User: A methionine on a helix of phosphopantetheine adenylyltransferase, from Acidovorax ebreus, lies under the heavy-chain loops of this antibody Fv. How should I read a comparison of its variants?

Target: MAHVLAVYPGTFDPITLGHEDLVRRAARLFDRVIVAVAIAHHKKTLFSLDERMEMARQALADCPQVQVESFEGLVTEFTAARGGTAMVRGLRSGTDFDYEFQLAGMNRALVPGVETVFLTPASQYQFISSTLVREIGTLGGDVAQFVSPGVHERLLHKLGRTAAA

Starting Fv: VH: EVQLVQSGAEVKKPGESLKISCKGSGYDFTYYLIGWVRQMPGKGLEWMGDILPKASFITYSEKFKVQVTISADKSISTAYLQWSSLKASDTAMYYCARTPPPTWRSDTEYDEYWGQGTLVTVSS VL: DIVMTQTPLSLSVTPGQPASISCRSSQSLEDSYEITNLHWYLQKPGQSPQLLIYKVSNRASGVPDRFSGSGSGTDFTLKISRVEAEDVGVYYCSQHTGYLTTFGQGTKVEIK

Predicted starting complex, target first:
């Protein structure tokens, strides 16, 4: 019996409850899910790669189907290299759909063995992004409702040191 | 070495058809987007559309989608921009450009190459 | 469509002095992957456009370090720390946030 491996890519700076919701939904559909954390050499991140991977592992420790790995380069090639056949993407709006629809077509043309699967988050998570979390947190706002408790603790620590400077 | 070589300048009358070309070399032609950009005399750049030749996946700017046809011939590594009936307002320089296909990727250098341009003059 | 607005449209610079060009978008250019596909081009007189800066702040191959890009959301800036004679031309910003591309109007840079 073939097992289906799916990849859920992102920067996860940090991982949010919206990301966790989508991973848990994917874990109900696929045998294995790799949360693929982008190395992001060309993007400044609040957290280091190791910090982002550790936070993702802690947030999803209760999901035995989930692994966390780093990646660079094309996510479709990363997926194929691990024997994966699905790439999971979140859809939050109709605008996301138009863009993601075109991108899925191009990705299929480039790597035919990898299909894109779209999932929608639960409604309470539709507005959450890592960018929003970082912006609100940097301005001193309360972000506890957007991230898991362990992520929240790390976020407050990181921002407290940033604010003290 | 990546090169994009466009067909020569054209002088046409309104109502005539025209097909200009962009030949790519030095890379896997089918794996990259070829985009078309218009520059009217003394004006800025306008993206018209692009093609991914591997699957004949074509995207048009809404402004241009009924005015031109974009196509490619993979066997000779050539993309085309085509009008069925030219207007004087089509007088412009037309560039092709090769860009990486839009896909989710981490930390990838963004390489882009442009053709030399094809001047199209449409006069009555 | 996303509208890209450049300021100024024309700039005269004394050689060796800095120059700054602003690009503003009608909506945020951060895509659903939290990536900003904002690029800068230079078109020198009589030449095809050439890529200078990709994804806000990354210099294209062969571009001198006197060129830098910055910004986020809707506001972006191209800076030239010391303008040289070879930098004369028209500078364009562009966005590729969706499957469509739009360019700013261009900023002509001249030497005084």
């Amino acid at each position: 019996m073939a097992h289906v491996l799916a990849v859920y890519p992102g920067t996860f700076d940090p991982i949010t409850l919206g990301h966790e919701d989508l991973v848990r939904r994917a874990a109900r559909l696929f045998d294995r899910v790799i949360v693929a954390v982008a190395i992001a050499h060309h993007k400044k991140t609040l957290f280091s790669l190791d910090e982002r991977m550790e936070m993702a592992r802690q947030a999803l420790a209760d999901c035995p189907q989930v692994q966390v790995e780093s990646f660079e380069g094309l996510v479709t090639e990363f997926t194929a290299a691990r024997g994966g056949t699905a790439m999971v993407r979140g859809l939050r709006s109709g605008t996301d759909f138009d863009y993601e629809f075109q991108l899925a077509g191009m990705n299929r043309a480039l790597v035919p063995g990898v299909e894109t699967v779209f999932l929608t988050p639960a409604s309470q998570y539709q507005f959450i992004s890592s960018t929003l979390v970082r912006e609100i947190g940097t301005l001193g706002g309360d972000v506890a409702q957007f991230v898991s408790p362990g992520v929240h603790e790390r976020l407050l620590h990181k921002l407290g040191r940033t604010a003290a400077a | 070495e990546v090169q994009l070589v466009q067909s020569g300048a054209e002088v046409k009358k309104p109502g005539e058809s025209l097909k200009i070309s962009c030949k790519g070399s030095g890379y896997d032609f089918t794996y990259y987007l070829i985009g078309w950009v218009r520059q009217m005399p003394g004006k800025g750049l306008e993206w018209m559309g692009d093609i991914l030749p591997k699957a004949s996946f074509i995207t048009y700017s809404e402004k241009f989608k009924v005015q031109v046809t974009i196509s490619a011939d993979k066997s000779i590594s050539t993309a085309y921009l085509q009008w069925s009936s030219l207007k004087a307002s089509d007088t412009a320089m037309y560039y092709c450009a090769r860009t990486p296909p839009p896909t989710w990727r981490s930390d990838t250098e963004y390489d882009e190459y442009w053709g030399q341009g094809t001047l199209v003059t449409v006069s009555s | 469509d996303i509208v890209m607005t450049q300021t100024p449209l024309s700039l005269s610079v004394t050689p060796g002095q800095p120059a700054s060009i602003s690009c503003r978008s009608s909506q945020s250019l951060e895509d659903s992957y939290e990536i900003t596909n904002l690029h800068w081009y230079l078109q020198k007189p009589g030449q095809s456009p050439q890529l200078l800066i990709y994804k806000v702040s990354n210099r294209a191959s062969g571009v001198p370090d006197r060129f830098s890009g910055s910004g986020s959301g809707t506001d972006f800036t191209l800076k030239i720390s010391r303008v040289e004679a070879e930098d004369v031309g028209v500078y364009y910003c562009s966005q590729h946030t969706g499957y469509l591309t739009t360019f700013g109007q261009g900023t002509k840079v001249e030497i005084k």

Reply: The structures and the changes in binding all come from computation, and none has been measured. Each variant is compared with the parent, the best design up to that point. Binder residues carry HC or LC for the heavy or light chain, while unprefixed residues, such as that methionine, Met106, belong to the target. Numbering runs sequentially along each chain.

User: What does HC F57D do?

Reply: HC Phe57, in CDR-H2, rests against Gly105 and Met106. The variant ranks worse, so the parent stays. The aspartate only grazes Met106, and a short, charged side chain is probably a poor cover for this nonpolar stretch of helix.

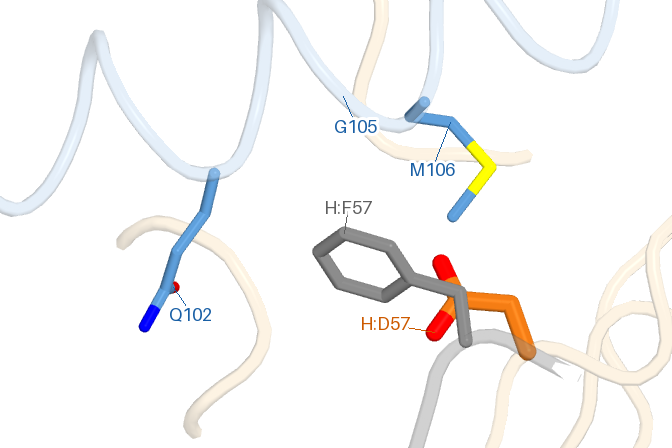
HC F57D near Gln102, Gly105 and Met106, with the old side chain gray, the new one orange and target residues blue. Dashes in these pictures mark polar contacts in a single prediction; the description keeps to bonds found in a majority of the models.

User: What about HC L33V together with LC Y33F?

Reply: HC Leu33, in CDR-H1, just brushes Met106. LC Tyr33, in CDR-L1, hydrogen-bonds to Arg89 and Glu100 and lies against them, Tyr99 and Leu103. The pair ranks about level with the parent and is not kept. The valine has no stable contact, and the phenylalanine retains only packing against Arg89. The hydroxyl may be dispensable, though shifts elsewhere, including a new hydrogen bond from HC Thr59 to Gln102, could mask a cost.

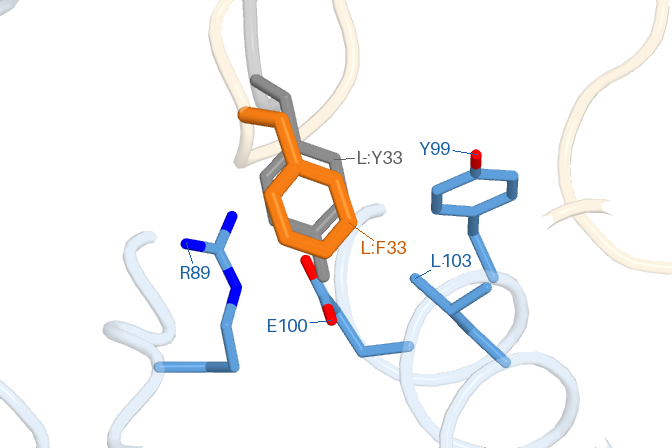
LC Y33F with the target's Arg89, Tyr99, Glu100 and Leu103.

User: How do HC A55V and HC T103V fare together?

Reply: HC Ala55, in CDR-H2, touches Ala109, and HC Thr103, in CDR-H3, touches Leu74. The prediction is essentially unchanged, and the parent stands. Both valines keep those partners, and HC Val103 also reaches Met106 and Asn107. Losses elsewhere, such as the contact of HC Pro101 with Leu110, may offset the added packing.

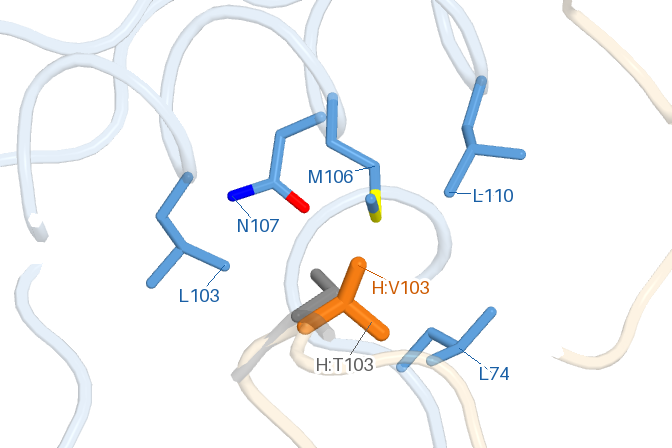
HC T103V among Leu74, Leu103, Met106, Asn107 and Leu110.

User: And HC T108Y?

Reply: HC Thr108, in CDR-H3, has only glancing contact with His42 and Gly73. This variant ranks about the same and is set aside. The tyrosine merely skims Thr11, so its ring apparently finds little to settle against.

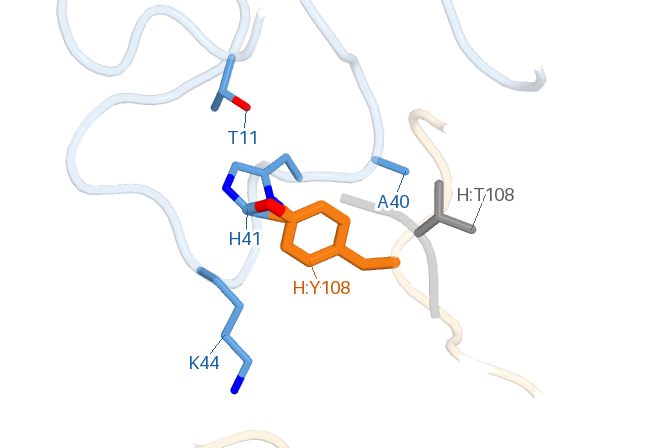
HC T108Y near Thr11, Ala40, His41 and Lys44, with the old binder laid onto the new pose.

User: What happens with HC Y31R?

Reply: HC Tyr31, in CDR-H1, hydrogen-bonds to Glu77 and leans on Leu110. The variant comes out ahead in the prediction and becomes the parent. Arginine forms a salt bridge with Glu77, suggesting that a positive charge suits this carboxylate better than a neutral hydroxyl does. Elsewhere, HC Lys54 gains a hydrogen bond to the Leu110 backbone, while LC Tyr33 lets go of Glu100.

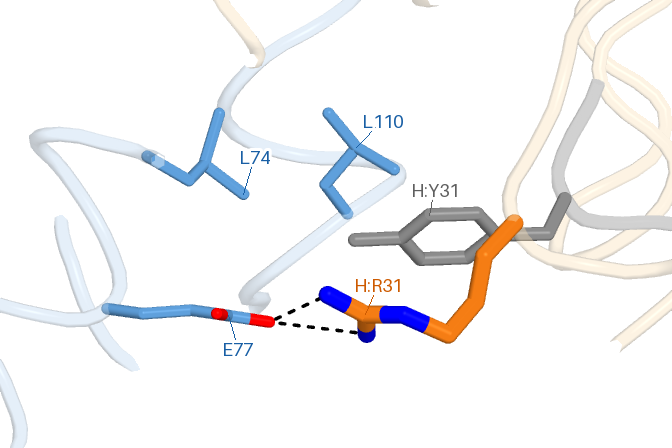
HC Y31R beside Leu74, Glu77 and Leu110.

User: Does LC I35Y change anything?

Reply: LC Ile35, in CDR-L1, has no lasting contact with the target. The ranking hardly moves, so isoleucine stays. The tyrosine does hydrogen-bond to Thr11, but HC Lys54 loses its packing against Leu110. A new hydrogen bond may bring little when it replaces bonds to water.

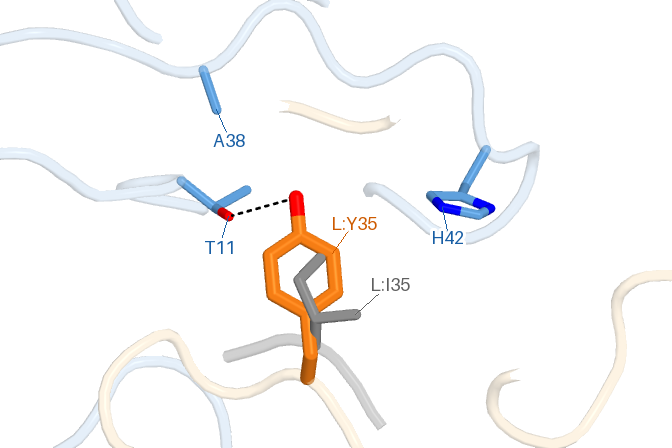
LC I35Y with Thr11, Ala38 and His42.

User: What about its neighbour, with LC E34Y?

Reply: In this parent, LC Glu34 sits against Ser130 and hydrogen-bonds to its backbone. The mutation ranks worse and is dropped. Tyrosine finds no steady partner, although LC Tyr33 regains contact with Glu100. A carboxylate can accept hydrogen bonds from backbone amides at the start of a helix, a role the bulky ring probably cannot fill here.

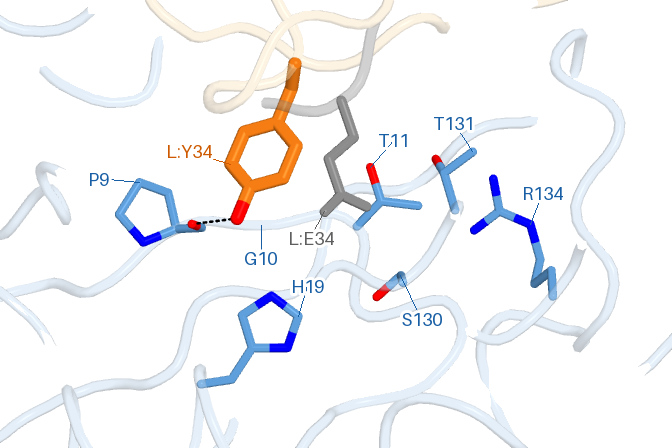
LC E34Y near Thr11, His19, Ser130, Thr131 and Arg134.

User: How does LC S57H compare?

Reply: LC Ser57, in CDR-L2, scarcely reaches Lys44. The result is about even, and the parent is retained. Histidine brushes His42 and Lys44 only lightly, so the position seems too peripheral for this swap to matter.

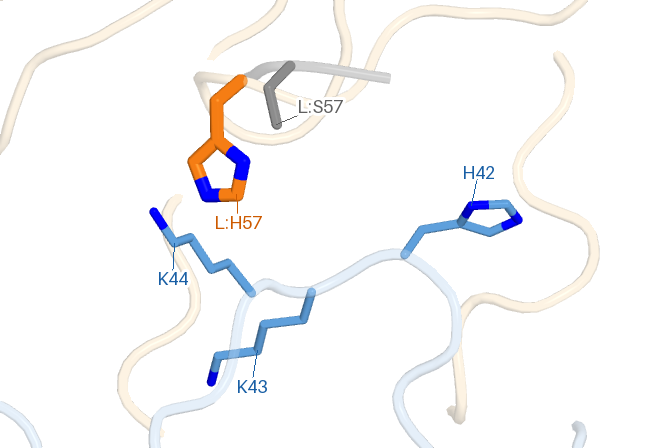
LC S57H alongside His42, Lys43 and Lys44.

User: What does LC I35E give?

Reply: The parent still has LC Ile35, which holds on to nothing in the target. This variant ranks better and is carried forward as the parent. The glutamate lies against His42, hydrogen-bonds to it and forms a salt bridge with Lys43. Complementing the charge of this basic loop is the likely benefit, something neither isoleucine nor tyrosine offers.

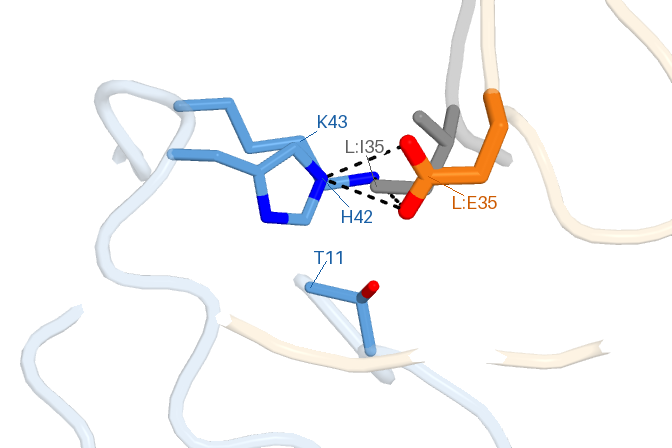
LC I35E with Thr11, His42 and Lys43.

User: And HC W104F combined with LC Y99T?

Reply: HC Trp104, in CDR-H3, touches Val75, and their backbones share a hydrogen bond. LC Tyr99, in CDR-L3, rests on the target's Tyr99 and Gln102. Together the mutations come out ahead, and both enter the parent.

The phenylalanine keeps the Val75 contacts and also nestles against Pro9, Gly10, Ala38 and Phe71. The threonine hydrogen-bonds to Gln102 through both backbone and side chain. The smaller ring may fit its pocket better, and the threonine may better suit a polar partner, but neither mutation is tested alone, so the credit cannot be divided.

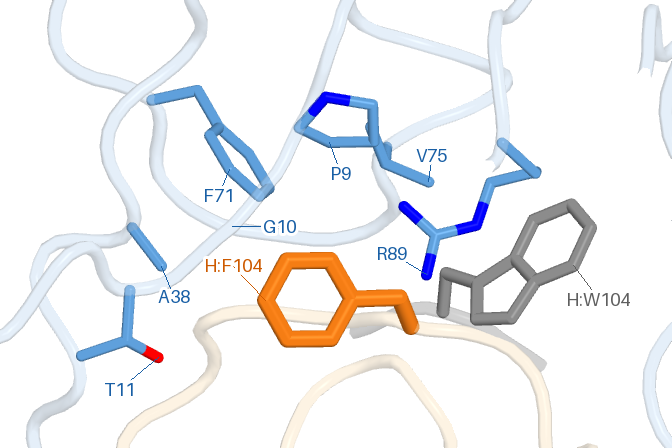
HC W104F among Pro9, Gly10, Ala38, Phe71 and Val75.

User: What is the effect of LC E35S?

Reply: LC Glu35 engages His42 and pairs with the charge of Lys43. With serine the design comes out behind, so glutamate remains. Serine makes no stable contact, and HC Asp107 also loses its hydrogen bond to the Gly73 backbone. The short, neutral side chain presumably lacks both the reach and the charge for this loop.

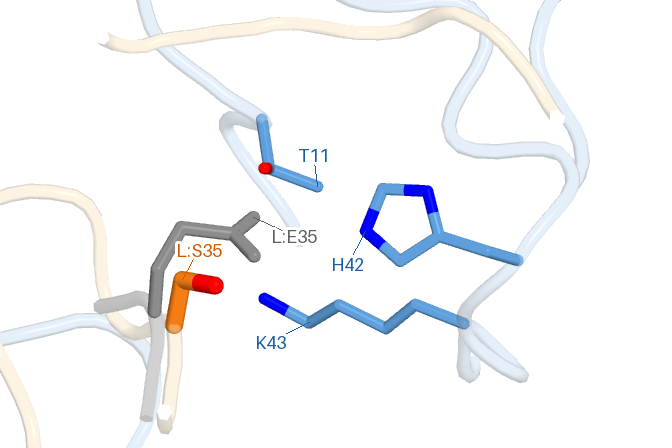
LC E35S near Thr11, His42 and Lys43.

User: And LC E35H at the same position?

Reply: It replaces the same glutamate, with its bonds to His42 and Lys43. The variant ranks worse, leaving the parent in place. Histidine touches Lys43 but forms neither the salt bridge nor the hydrogen bond, which suggests that reaching the loop is not enough.

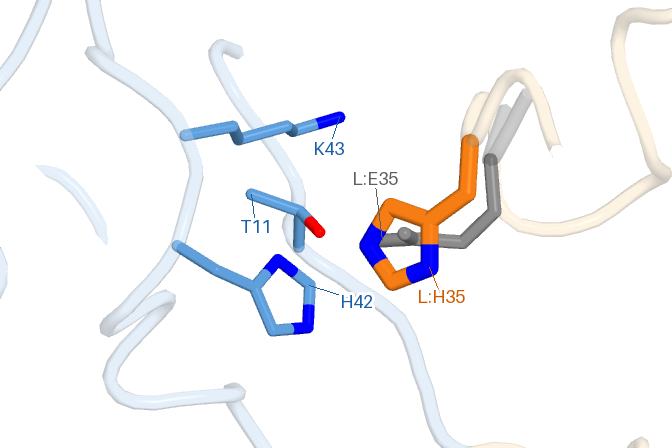
LC E35H beside Thr11, His42 and Lys43.

User: How does HC T108Y behave in the current parent?

Reply: HC Thr108 now lies against His41. Again the ranking shows no real change, and threonine is kept. The tyrosine simply takes over that contact, so extra bulk appears to add nothing in either setting.

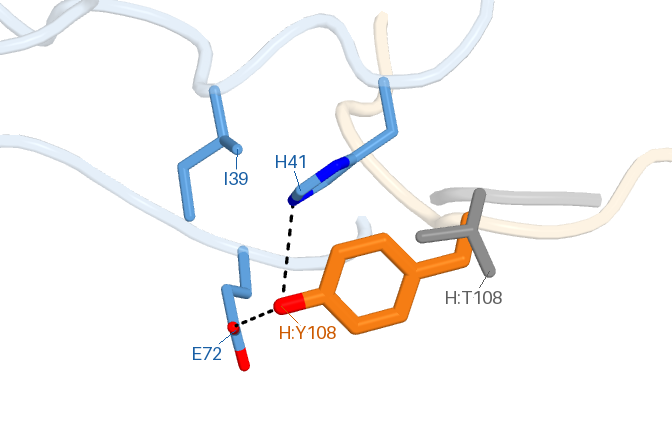
HC T108Y with Ile39, His41 and Glu72.

User: What about HC R105F with LC E35I?

Reply: HC Arg105, in CDR-H3, leans on Leu74, while LC Glu35 holds His42 and Lys43. The pair roughly ties with the parent and is not adopted. The phenylalanine meets Ala38 and Phe71 and makes a backbone hydrogen bond with Gly73, whereas the isoleucine only skims Thr11 and Lys43. Since glutamate outranks isoleucine in the earlier comparison, the new CDR-H3 contacts may be making up for a loss, but no variant isolates HC R105F.

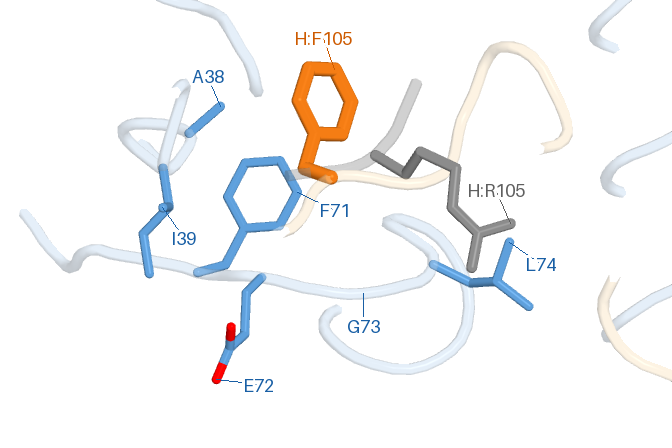
HC R105F near Ala38, Phe71, Gly73 and Leu74.

User: Where does LC Y33Q land?

Reply: LC Tyr33 now packs against Pro9 and Arg89 and hydrogen-bonds to the latter. The variant falls behind in the prediction, and tyrosine stays. Glutamine touches only the target's Tyr99, and other contacts go too, including that of HC Phe57 with Ala109. As phenylalanine is tolerated in the earlier pair, the ring probably matters more than the hydrogen bonding.

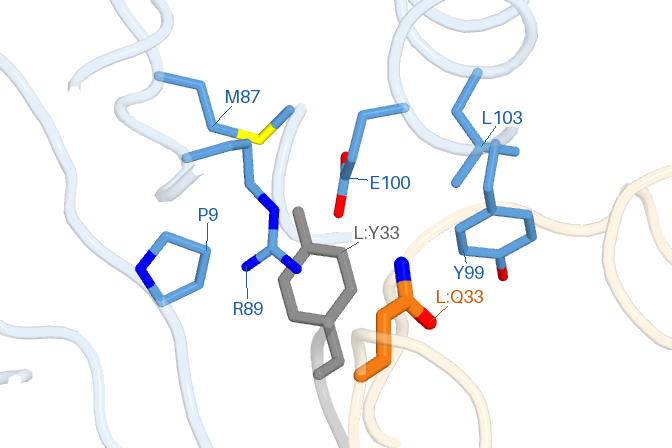
LC Y33Q with the target's Pro9, Arg89, Tyr99 and Glu100.

User: What does HC P100S do?

Reply: HC Pro100, in CDR-H3, makes no persistent contact with the target. The two designs rank about equally, so the parent is unchanged. Serine has no steady partner either. HC Thr103 loses contact with Met106 and LC Ser32 loses a backbone hydrogen bond to Arg89, and the contacts do not explain why this costs so little.

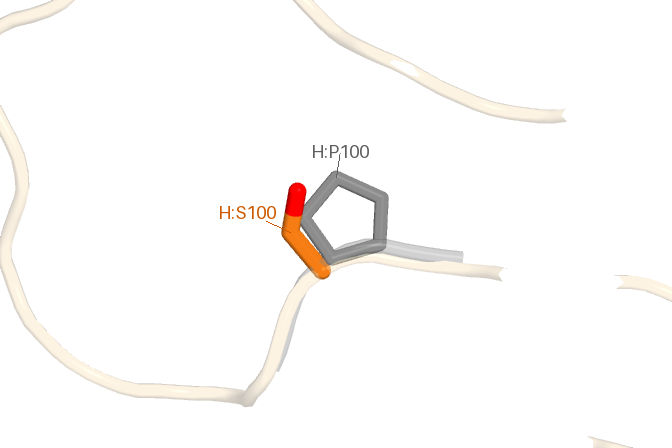
HC P100S, with no target residue close enough to be drawn.

User: Which design ranks best overall?

Reply: The one carrying HC Y31R, HC W104F, LC I35E and LC Y99T. It ranks far better than the start, and its interface is predicted with confidence.

Final Fv: VH: EVQLVQSGAEVKKPGESLKISCKGSGYDFTRYLIGWVRQMPGKGLEWMGDILPKASFITYSEKFKVQVTISADKSISTAYLQWSSLKASDTAMYYCARTPPPTFRSDTEYDEYWGQGTLVTVSS VL: DIVMTQTPLSLSVTPGQPASISCRSSQSLEDSYEETNLHWYLQKPGQSPQLLIYKVSNRASGVPDRFSGSGSGTDFTLKISRVEAEDVGVYYCSQHTGTLTTFGQGTKVEIK

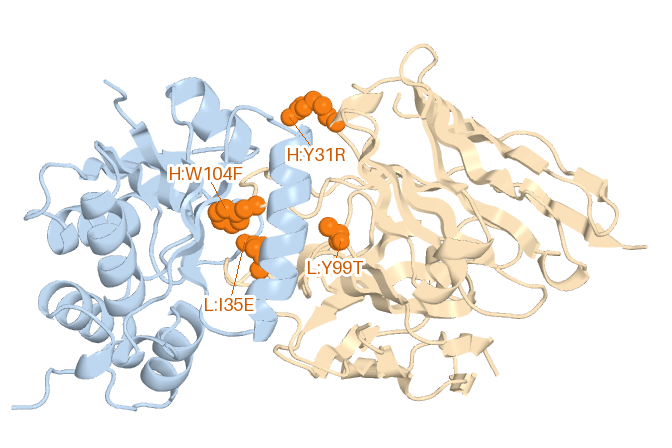
The whole final complex, with the target pale blue, the binder pale orange and side chains that differ from the start as orange spheres.

User: So what does this target want from a binder?

Reply: The predictions favor matched charges: HC Arg31 facing Glu77, LC Glu35 facing His42 and Lys43, and LC Glu34 at Ser130, Thr131 and Arg134. They also favor aromatic rings, with HC Phe57 over Gly105 and Met106 and LC Tyr33 against Pro9 and Arg89. HC Phe104 in the pocket by Phe71 and Val75, and the small, polar LC Thr99 at Gln102, are favored as a pair.

The changes to avoid are trading the rings of HC Phe57 or LC Tyr33 for smaller polar groups, and removing either of those glutamates without a gain elsewhere. Larger side chains in place of HC Thr108 or LC Ser57, at the edge of the interface, bring no predicted gain in binding.